# Mutations in a nanobody against a glycosyl transferase family 28 protein

The target is a glycosyl transferase family 28 C-terminal domain-containing protein from Alphaproteobacteria.

Target sequence: MILVTVGTQLPFDRLIRAVDAIAPQFDVPFFAQIGQGAYQPENMRWGATIPPSEFDDMMRDARLIVSHAGTGTFLTARRFGKPVVLFPRRAAFGEHRNDHQMATIGRLADIPGVIGAMDEADLAPALRQGLEQDMPAVSEDSDQRDAFLHALSDFMQTGKLAKAPS

Starting nanobody, numbered sequentially along the chain: DVQLVESGGGLVQAGGSLGLSCAASGTISNVKIMGWYRQAPGKQREMVATSIKNGGTYYADSAKGRFTISRDNAKNTVYLQMNSLKPEDTAVYYCNYYVNDGEGGGVDYWGQGTQVTVSS

In silico complex, binder last:
């Protein structure tokens, strides 16, 4: 399935509506976590929240994550080894007090398995690209996973990836 | 109260065809997603085919090219045409309606199931 998330704190009806409109084009089921959103999908299963007891299984079953361009969302997708389409909240639409999520996508766009969709028209091609991604196996070594996630978190703050060791 | 009732199941020889239908008893409106699921003995229920009100269809890999889902939105009825049936298609087939009538998410309605048996 394709898992669509917006978090629990802010609505993101523009994303949910846009994904809902293109969902019939795909031969994959969708689930949308709409949070505080008011738009109820017509072409997807949905819920306001994902119960914590179901979250890990839904993430493992997902072929692709589609979400807002938040730091937590990106790190969660990487933890489960999932490709992610990031769609930024915009200040112009009252979705966020600023446009920091647009900058976040610019920083993350070169990372394998991350696809930016800046506008609604970009979503269908971004989803097709995301479904074709081959993702590396998730490390079972928790120290290596934590170090990798820490380096990615630092990149999101500074805009620079650590150099590969030689 | 809404009850979903499947019909069209039965015994068929391998290579044969069956048409399933599902109707609701009672009033149901705003059905967004209709689907067919099946459960073989000792196995988990699995999706076979899904139809979205606004056009899209999905099929399990095992059903692609052999099964066709269709729906009549005016009658709130869903159909499954099964061709080139194989013994591994033997299962209880359930219809499923998904309706947006909850504040926290949609609600699933399930039929009681109809037996399909494919003899070798």
């Amino acid at each position: 399935m394709i898992l669509v998330t917006v978090g629990t704190q802010l609505p993101f009806d523009r994303l949910i509506r846009a994904v809902d409109a293109i969902a019939p084009q795909f031969d994959v089921p969708f689930f949308a976590q709409i949070g505080q959103g008011a738009y109820q999908p017509e072409n997807m299963r949905w819920g306001a929240t994902i119960p914590p007891s179901e979250f890990d299984d839904m993430m493992r079953d997902a072929r692709l994550i589609v979400s807002h361009a938040g730091t937590g969302t990106f790190l969660t997708a990487r933890r489960f080894g999932k490709p992610v389409v990031l769609f930024p909240r915009r200040a112009a639409f009252g979705e966020h007090r600023n446009d920091h999520q647009m900058a976040t996508i610019g920083r993350l766009a070169d990372i394998p398995g991350v696809i930016g969709a800046m506008d609604e028209a970009d979503l269908a091609p971004a989803l097709r690209q995301g479904l074709e991604q081959d993702m590396p196996a998730v490390s079972e070594d928790s120290d290596q996973r934590d170090a990798f996630l820490h380096a990615l978190s630092d990149f999101m703050q500074t805009g620079k990836l650590a150099k590969a060791p030689s | 109260d809404v009850q979903l009732v499947e019909s069209g199941g039965g015994l068929v020889q391998a290579g044969g065809s069956l048409g399933l239908s599902c109707a609701a008893s009672g009033t149901i409106s705003n059905v967004k997603i209709m689907g067919w699921y099946r459960q073989a003995p000792g196995k988990q229920r699995e999706m076979v085919a899904t139809s979205i009100k606004n056009g899209g269809t999905y099929y399990a890999d095992s059903a692609k090219g052999r099964f066709t889902i269709s729906r009549d939105n005016a009658k709130n009825t869903v159909y499954l045409q099964m061709n080139s049936l194989k013994p591994e298609d033997t299962a209880v087939y359930y219809c499923n309606y998904y309706v947006n009538d909850g504040e926290g998410g949609g609600v699933d309605y399930w039929g009681q199931g109809t037996q399909v048996t494919v003899s070798s």

All structures and binding outcomes described here are computed rather than measured.

Trial 1. If binder asparagine 100 is mutated to lysine, predicted binding is impaired. In CDR3, Asn100 hydrogen-bonds to the target's Pro41 backbone and to Trp46, which it also rests against. The lysine variant cannot be placed reliably, possibly because it lacks the short amide that bridges these residues.

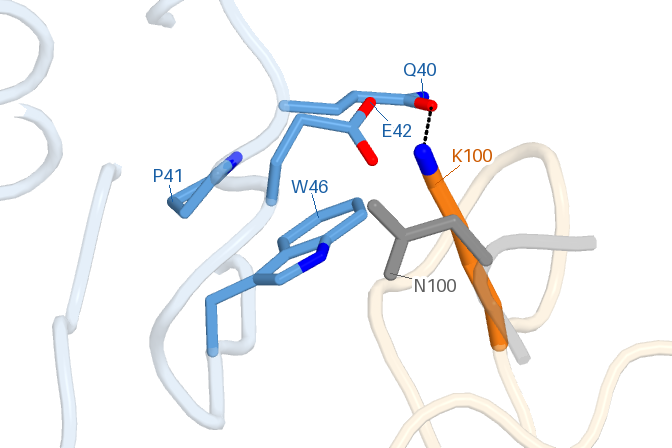
Asparagine 100 (old side chain, gray) to lysine (new, orange), with target Gln40, Pro41, Glu42 and Trp46 in blue. Throughout, dashed lines are the polar contacts of just the one model drawn; only those that persist from model to model count as bonds in the text.

Trial 2. Mutating tyrosine 58 to asparagine has essentially no predicted effect on binding, and the starting design stays. This CDR2 ring lies along the target loop from Phe26 to Pro29. The variant's position is uncertain, so its contacts cannot explain why losing the ring is tolerated.

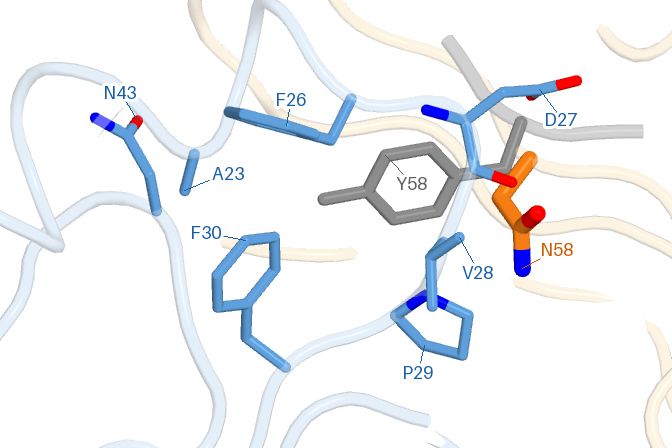
Tyrosine 58 to asparagine, with target residues including Phe26, Asp27, Val28 and Pro29.

Trial 3. In terms of predicted binding, tyrosine 98 to threonine makes the nanobody inferior to the best design so far. Tyr98, in CDR3, lies against target Arg45 and hydrogen-bonds to the Trp46 backbone, both in a strand. No dependable pose emerges for threonine, which is probably too short to do both jobs.

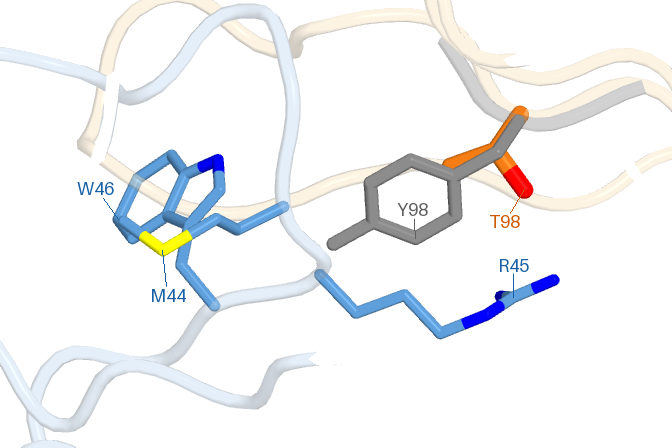
Tyrosine 98 to threonine, laid onto the earlier pose, with target Met44, Arg45 and Trp46.

Trial 4. With isoleucine 33 to valine and tyrosine 98 to aspartate, predicted affinity is diminished. Ile33, in CDR1, makes a hydrophobic contact with target Met44. Valine shortens that side chain, while aspartate removes the ring next to target Arg45. The binding mode is unresolved, and either mutation could be responsible.

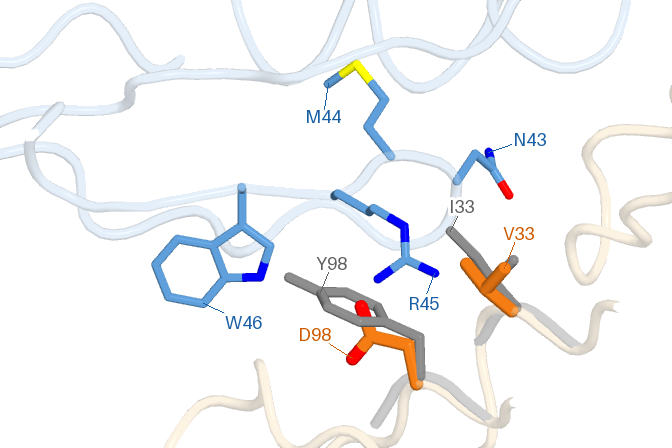
Isoleucine 33 to valine and tyrosine 98 to aspartate, laid onto the earlier pose, with target Asn43 to Trp46.

Trial 5. If isoleucine 33 is mutated to arginine, predicted binding is impaired. The model cannot settle on a placement. A long, charged side chain is likely a poor substitute for a compact hydrophobic one against target Met44.

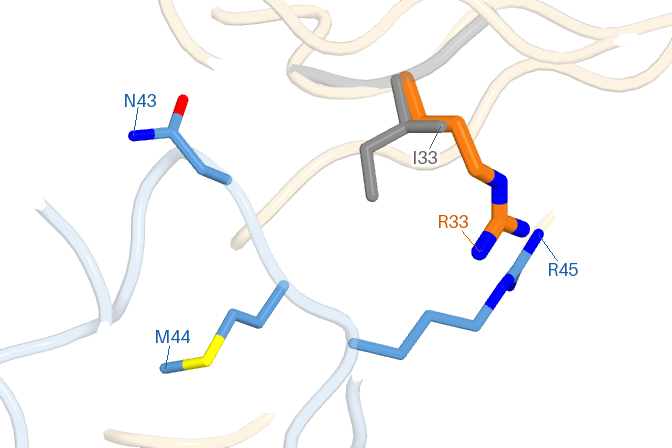
Isoleucine 33 to arginine, laid onto the earlier pose, with target Asn43, Met44 and Arg45.

Trial 6. Lysine 32 to asparagine with asparagine 54 to glutamine is predicted to be highly favorable, and both are carried forward. In CDR1, Lys32 forms a salt bridge with target Glu42; Asn32 still touches that residue but hydrogen-bonds to its backbone instead. In CDR2, Asn54 hydrogen-bonds to target Asn43, whereas Gln54 simply rests against it. A short amide gripping the backbone may hold this loop better than a flexible charge pair does, but neither mutation is tested alone.

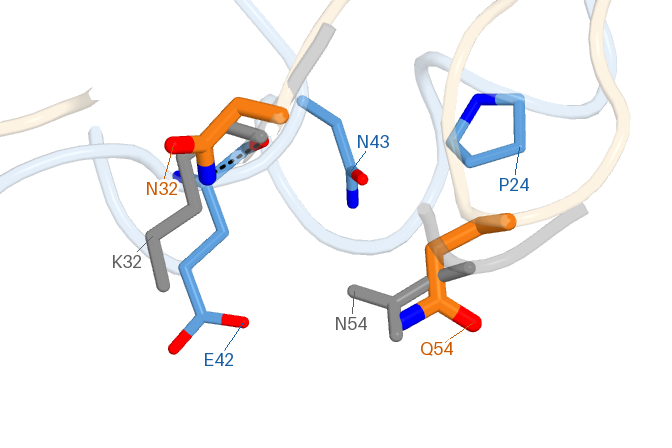
Lysine 32 to asparagine and asparagine 54 to glutamine, with target Pro24, Glu42 and Asn43.

Trial 7. In terms of predicted binding, asparagine 96 to arginine with glycine 104 to methionine makes the nanobody far inferior to the best design so far. Both lie in CDR3, where Asn96 hydrogen-bonds to target Arg45 and Gly104 skims Trp46 to Ala48. The variant has no reliable pose. Arginine might repel target Arg45, and methionine might crowd the strand.

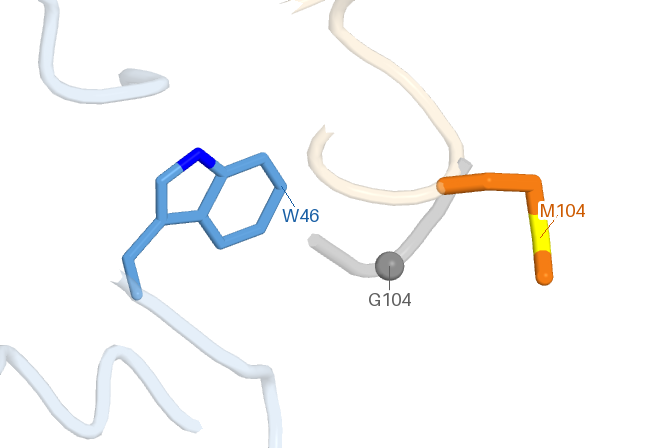
Glycine 104 to methionine, laid onto the earlier pose, with target Trp46.

Trial 8. With glutamate 103 to arginine, predicted affinity is about the same, and the mutation is not kept. Neither side chain makes a lasting target contact from this CDR3 position, which probably explains why reversing the charge matters so little.

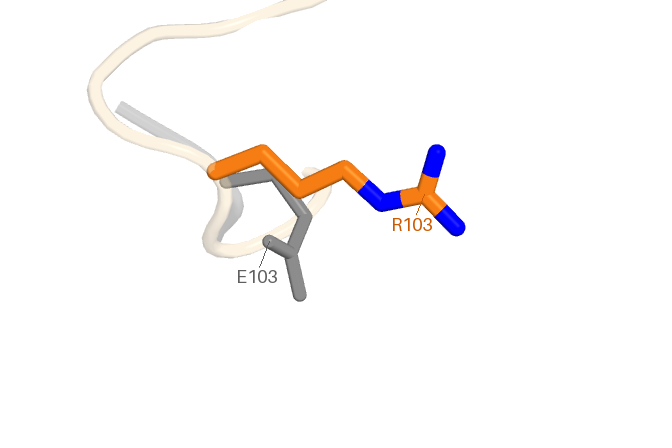
Glutamate 103 to arginine, with no target residue near enough to draw.

Trial 9. If isoleucine 52 is mutated to leucine, predicted binding improves, and the mutation is carried forward. In CDR2, Ile52 contacts target Asn43. Leu52 keeps that contact and also reaches Pro24 in a target helix, although binder Gln54 no longer rests against Asn43. Leucine is the same size but branches farther from the backbone, which seems to let it span both target residues.

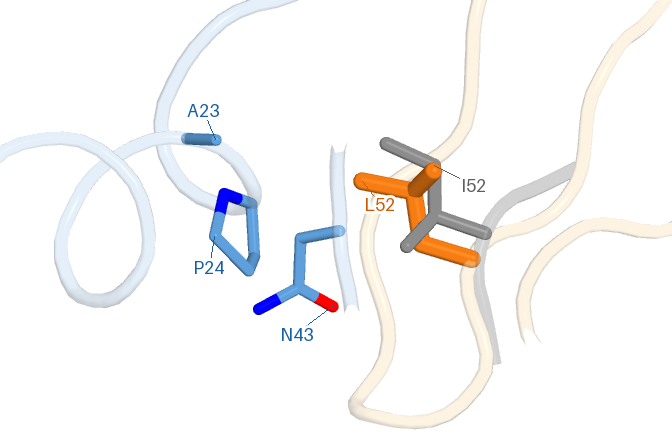
Isoleucine 52 to leucine, with target Ala23, Pro24 and Asn43.

Trial 10. Leucine 52 to phenylalanine with glycine 104 to glutamate is predicted to be highly unfavorable. In the best design so far, Leu52 meets target Pro24 and Asn43, and Gly104 forms a backbone-to-backbone hydrogen bond with target Ala48. The variant cannot be positioned with confidence. The ring may be too large, or a side chain at 104 may hinder the close backbone approach.

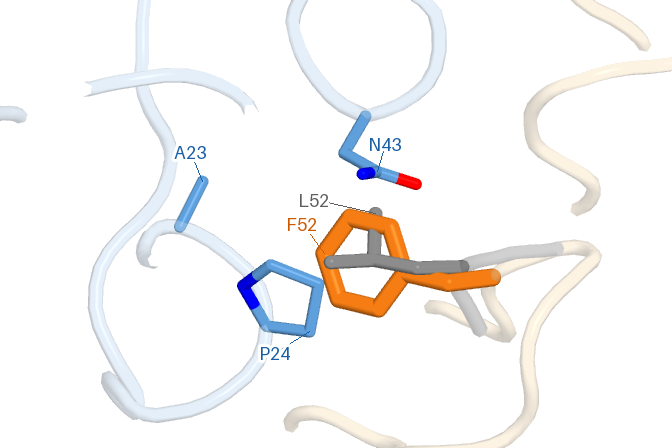
Leucine 52 to phenylalanine, with target Ala23, Pro24 and Asn43.

Trial 11. In terms of predicted binding, isoleucine 33 to arginine with glycine 102 to glutamate makes the nanobody far inferior to the best design so far. Its placement is unresolved. Arginine again replaces the hydrophobic partner of target Met44, which may account for much of the loss, given trial 5. Gly102, in CDR3, only brushes target Gln40, and the glutamate's contribution is unknown.

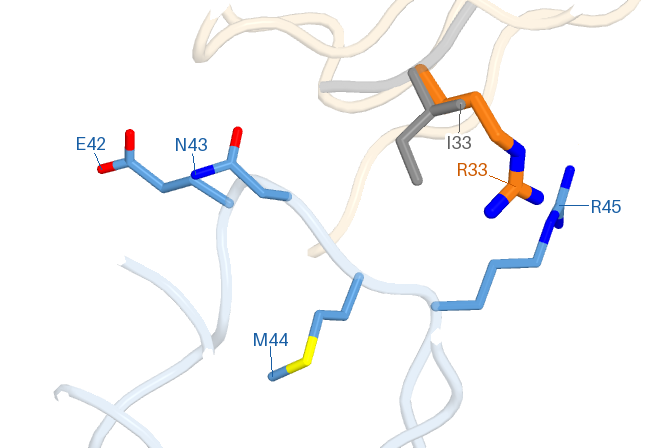
Isoleucine 33 to arginine, laid onto the earlier pose, with target Glu42 to Arg45.

Trial 12. With glycine 56 to phenylalanine and glycine 105 to aspartate, predicted affinity is sharply diminished. Gly56 in CDR2 grazes target Pro24, while Gly105 in CDR3 grazes target Trp46 and Gly47. No trustworthy pose results. Such light contacts explain little, but either glycine may supply clearance or backbone flexibility that a larger residue removes.

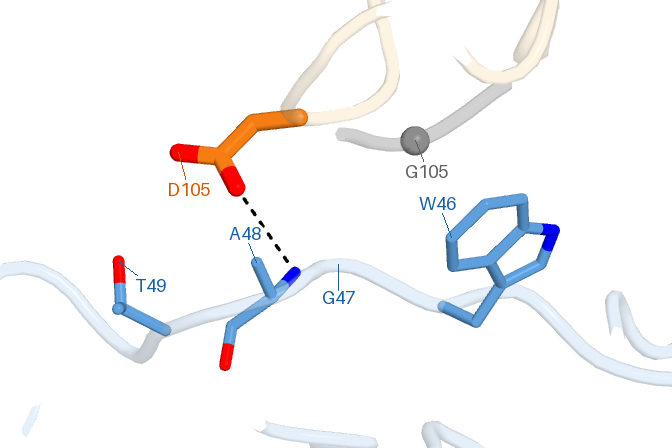
Glycine 105 to aspartate, with target Trp46, Gly47, Ala48 and Thr49.

Trial 13. If tyrosine 58 is mutated to asparagine and asparagine 100 to lysine, predicted binding improves, and both are carried forward. Asn58 keeps the tyrosine's contacts with target Asp27, Val28 and Pro29 and adds a hydrogen bond to the Val28 backbone. Lys100 gives up the bond to target Pro41, lies along Gln40 and Glu42, and bonds to Trp46 through its own backbone. Elsewhere, framework Tyr37 gains a hydrogen bond to target Arg45, and binder Gln54 loses one to target Glu42. In the starting design, Asn58 alone is neutral and Lys100 alone unfavorable, so the gain appears to depend on their pairing, on the mutations kept since, or on both.

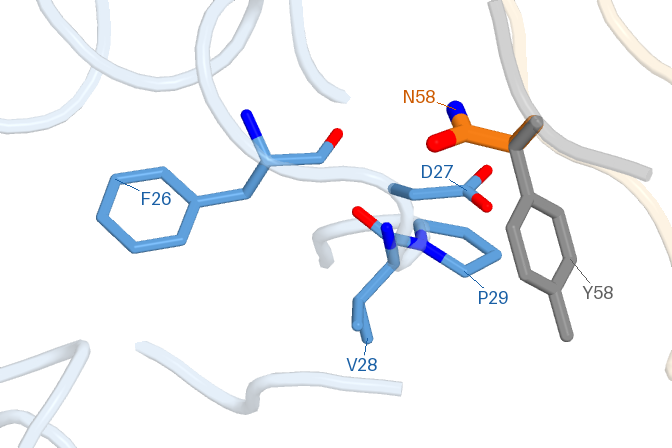
Tyrosine 58 to asparagine, with target Phe26, Asp27, Val28 and Pro29.

Trial 14. Isoleucine 33 to phenylalanine with leucine 52 to alanine is predicted to be highly unfavorable. The variant's orientation is uncertain. Phenylalanine adds bulk against target Met44, and alanine is probably too short to span target Pro24 and Asn43, but this trial cannot separate the effects.

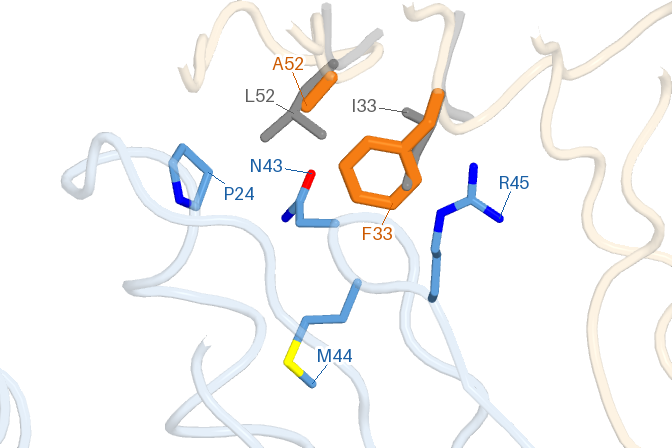
Isoleucine 33 to phenylalanine and leucine 52 to alanine, with target Pro24, Asn43, Met44 and Arg45.

Trial 15. In terms of predicted binding, isoleucine 33 to phenylalanine with glutamate 103 to arginine makes the nanobody far inferior to the best design so far. Again no firm pose emerges. Glu103 has no stable target contact and tolerates arginine in trial 8, so the ring beside target Met44 is the likelier cause.

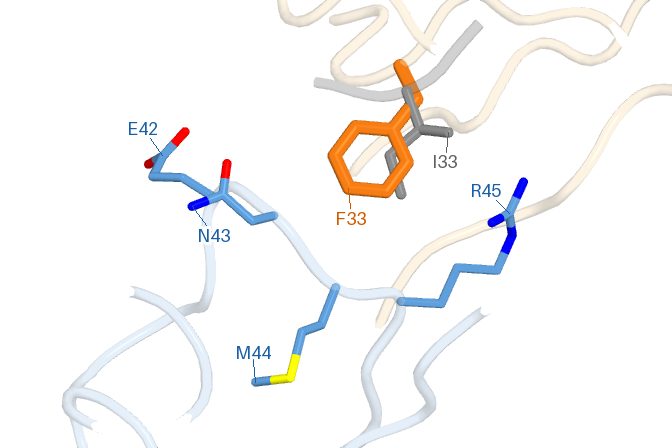
Isoleucine 33 to phenylalanine, with target Glu42, Asn43, Met44 and Arg45.

Trial 16. With isoleucine 33 to phenylalanine alone, predicted affinity is sharply diminished. The variant cannot be placed reliably, and this mutation could by itself explain the losses in trials 14 and 15. Hydrophobicity is apparently not enough beside target Met44, where size and shape also seem to matter.

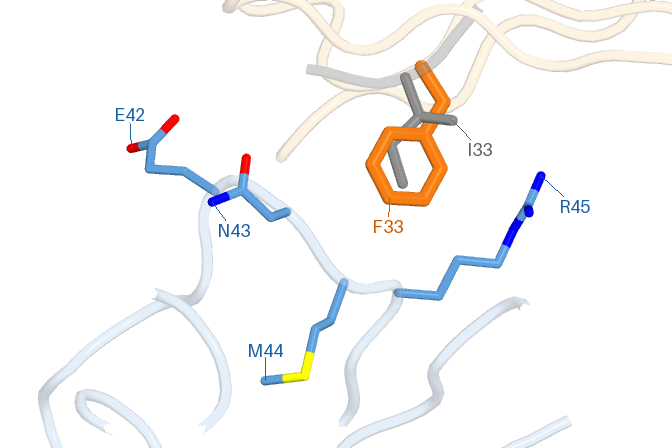
Isoleucine 33 to phenylalanine, shown beside target Glu42 to Arg45.

Trial 17. If tyrosine 98 is mutated to tryptophan and glutamate 103 to arginine, predicted binding is severely impaired. Trp98 spreads over target Met44, Arg45 and Trp46 but loses the tyrosine's hydrogen bond to the Trp46 backbone. Arg103 only grazes target Gln40 and Trp46. Binder Lys100 gains a salt bridge to target Glu42, and both it and Gly102 gain hydrogen bonds to target Gln40. However, the backbone bonds from Lys100 to target Trp46 and from Gly104 to target Ala48 disappear. The larger ring may pull CDR3 away from the strand, although it is not tested alone.

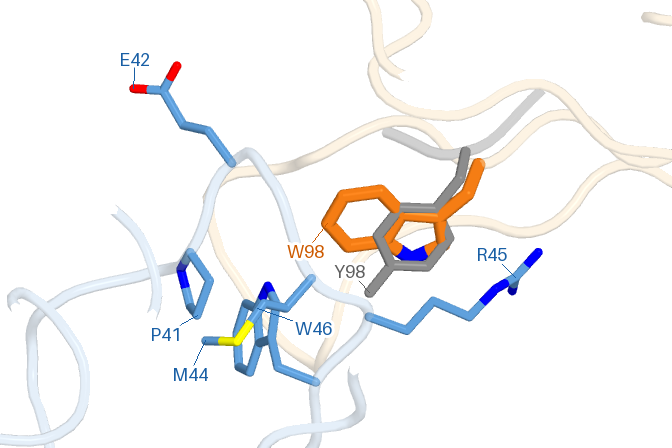
Tyrosine 98 to tryptophan, with target Pro41, Glu42, Met44, Arg45 and Trp46.

The best design overall comes from trial 13 and carries Asn32, Leu52, Gln54, Asn58 and Lys100. Its interface is modelled with confidence, and its predicted binding is far better than that of the starting design.

Final sequence: DVQLVESGGGLVQAGGSLGLSCAASGTISNVNIMGWYRQAPGKQREMVATSLKQGGTNYADSAKGRFTISRDNAKNTVYLQMNSLKPEDTAVYYCNYYVKDGEGGGVDYWGQGTQVTVSS

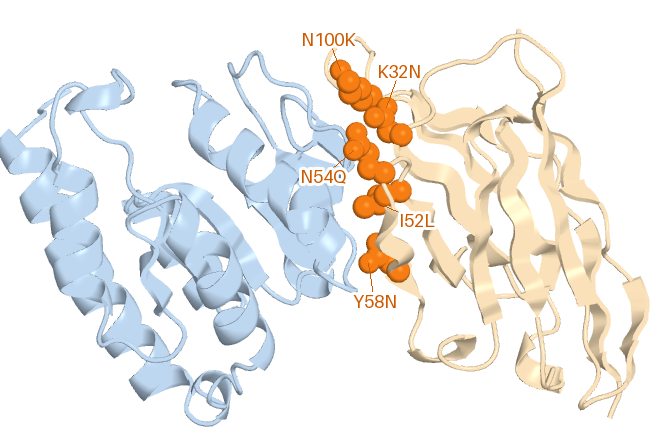
The final complex, with the target in pale blue, the binder in pale orange and the side chains that differ from the start as orange spheres.

The predictions favor a binder that follows the target from Gln40 to Ala48 and hydrogen-bonds to its backbone. Binder Tyr98 supplies a ring against target Arg45 and a bond to Trp46, while Lys100 and Gly104 bond through their own backbones to target Trp46 and Ala48. Target Arg45 also takes polar or acidic partners in binder Tyr37, Asn96 and Asp108.

Medium-sized aliphatic side chains are favored at binder position 33 (isoleucine, against target Met44) and position 52 (leucine, across target Pro24 and Asn43). Short amides at 32 and 58 reach the backbones of target Glu42 and Val28. These are favored in combination, Asn32 with Gln54 and Asn58 with Lys100, the second pair only tested together after the earlier gains.

The predictions disfavor arginine or phenylalanine at binder position 33 and every tested replacement of Tyr98, though only threonine is tried alone there. They also caution against a positive charge at 96, a much larger or smaller residue at 52, and side chains in place of glycines 56, 102, 104 and 105, but that evidence comes only from paired mutations.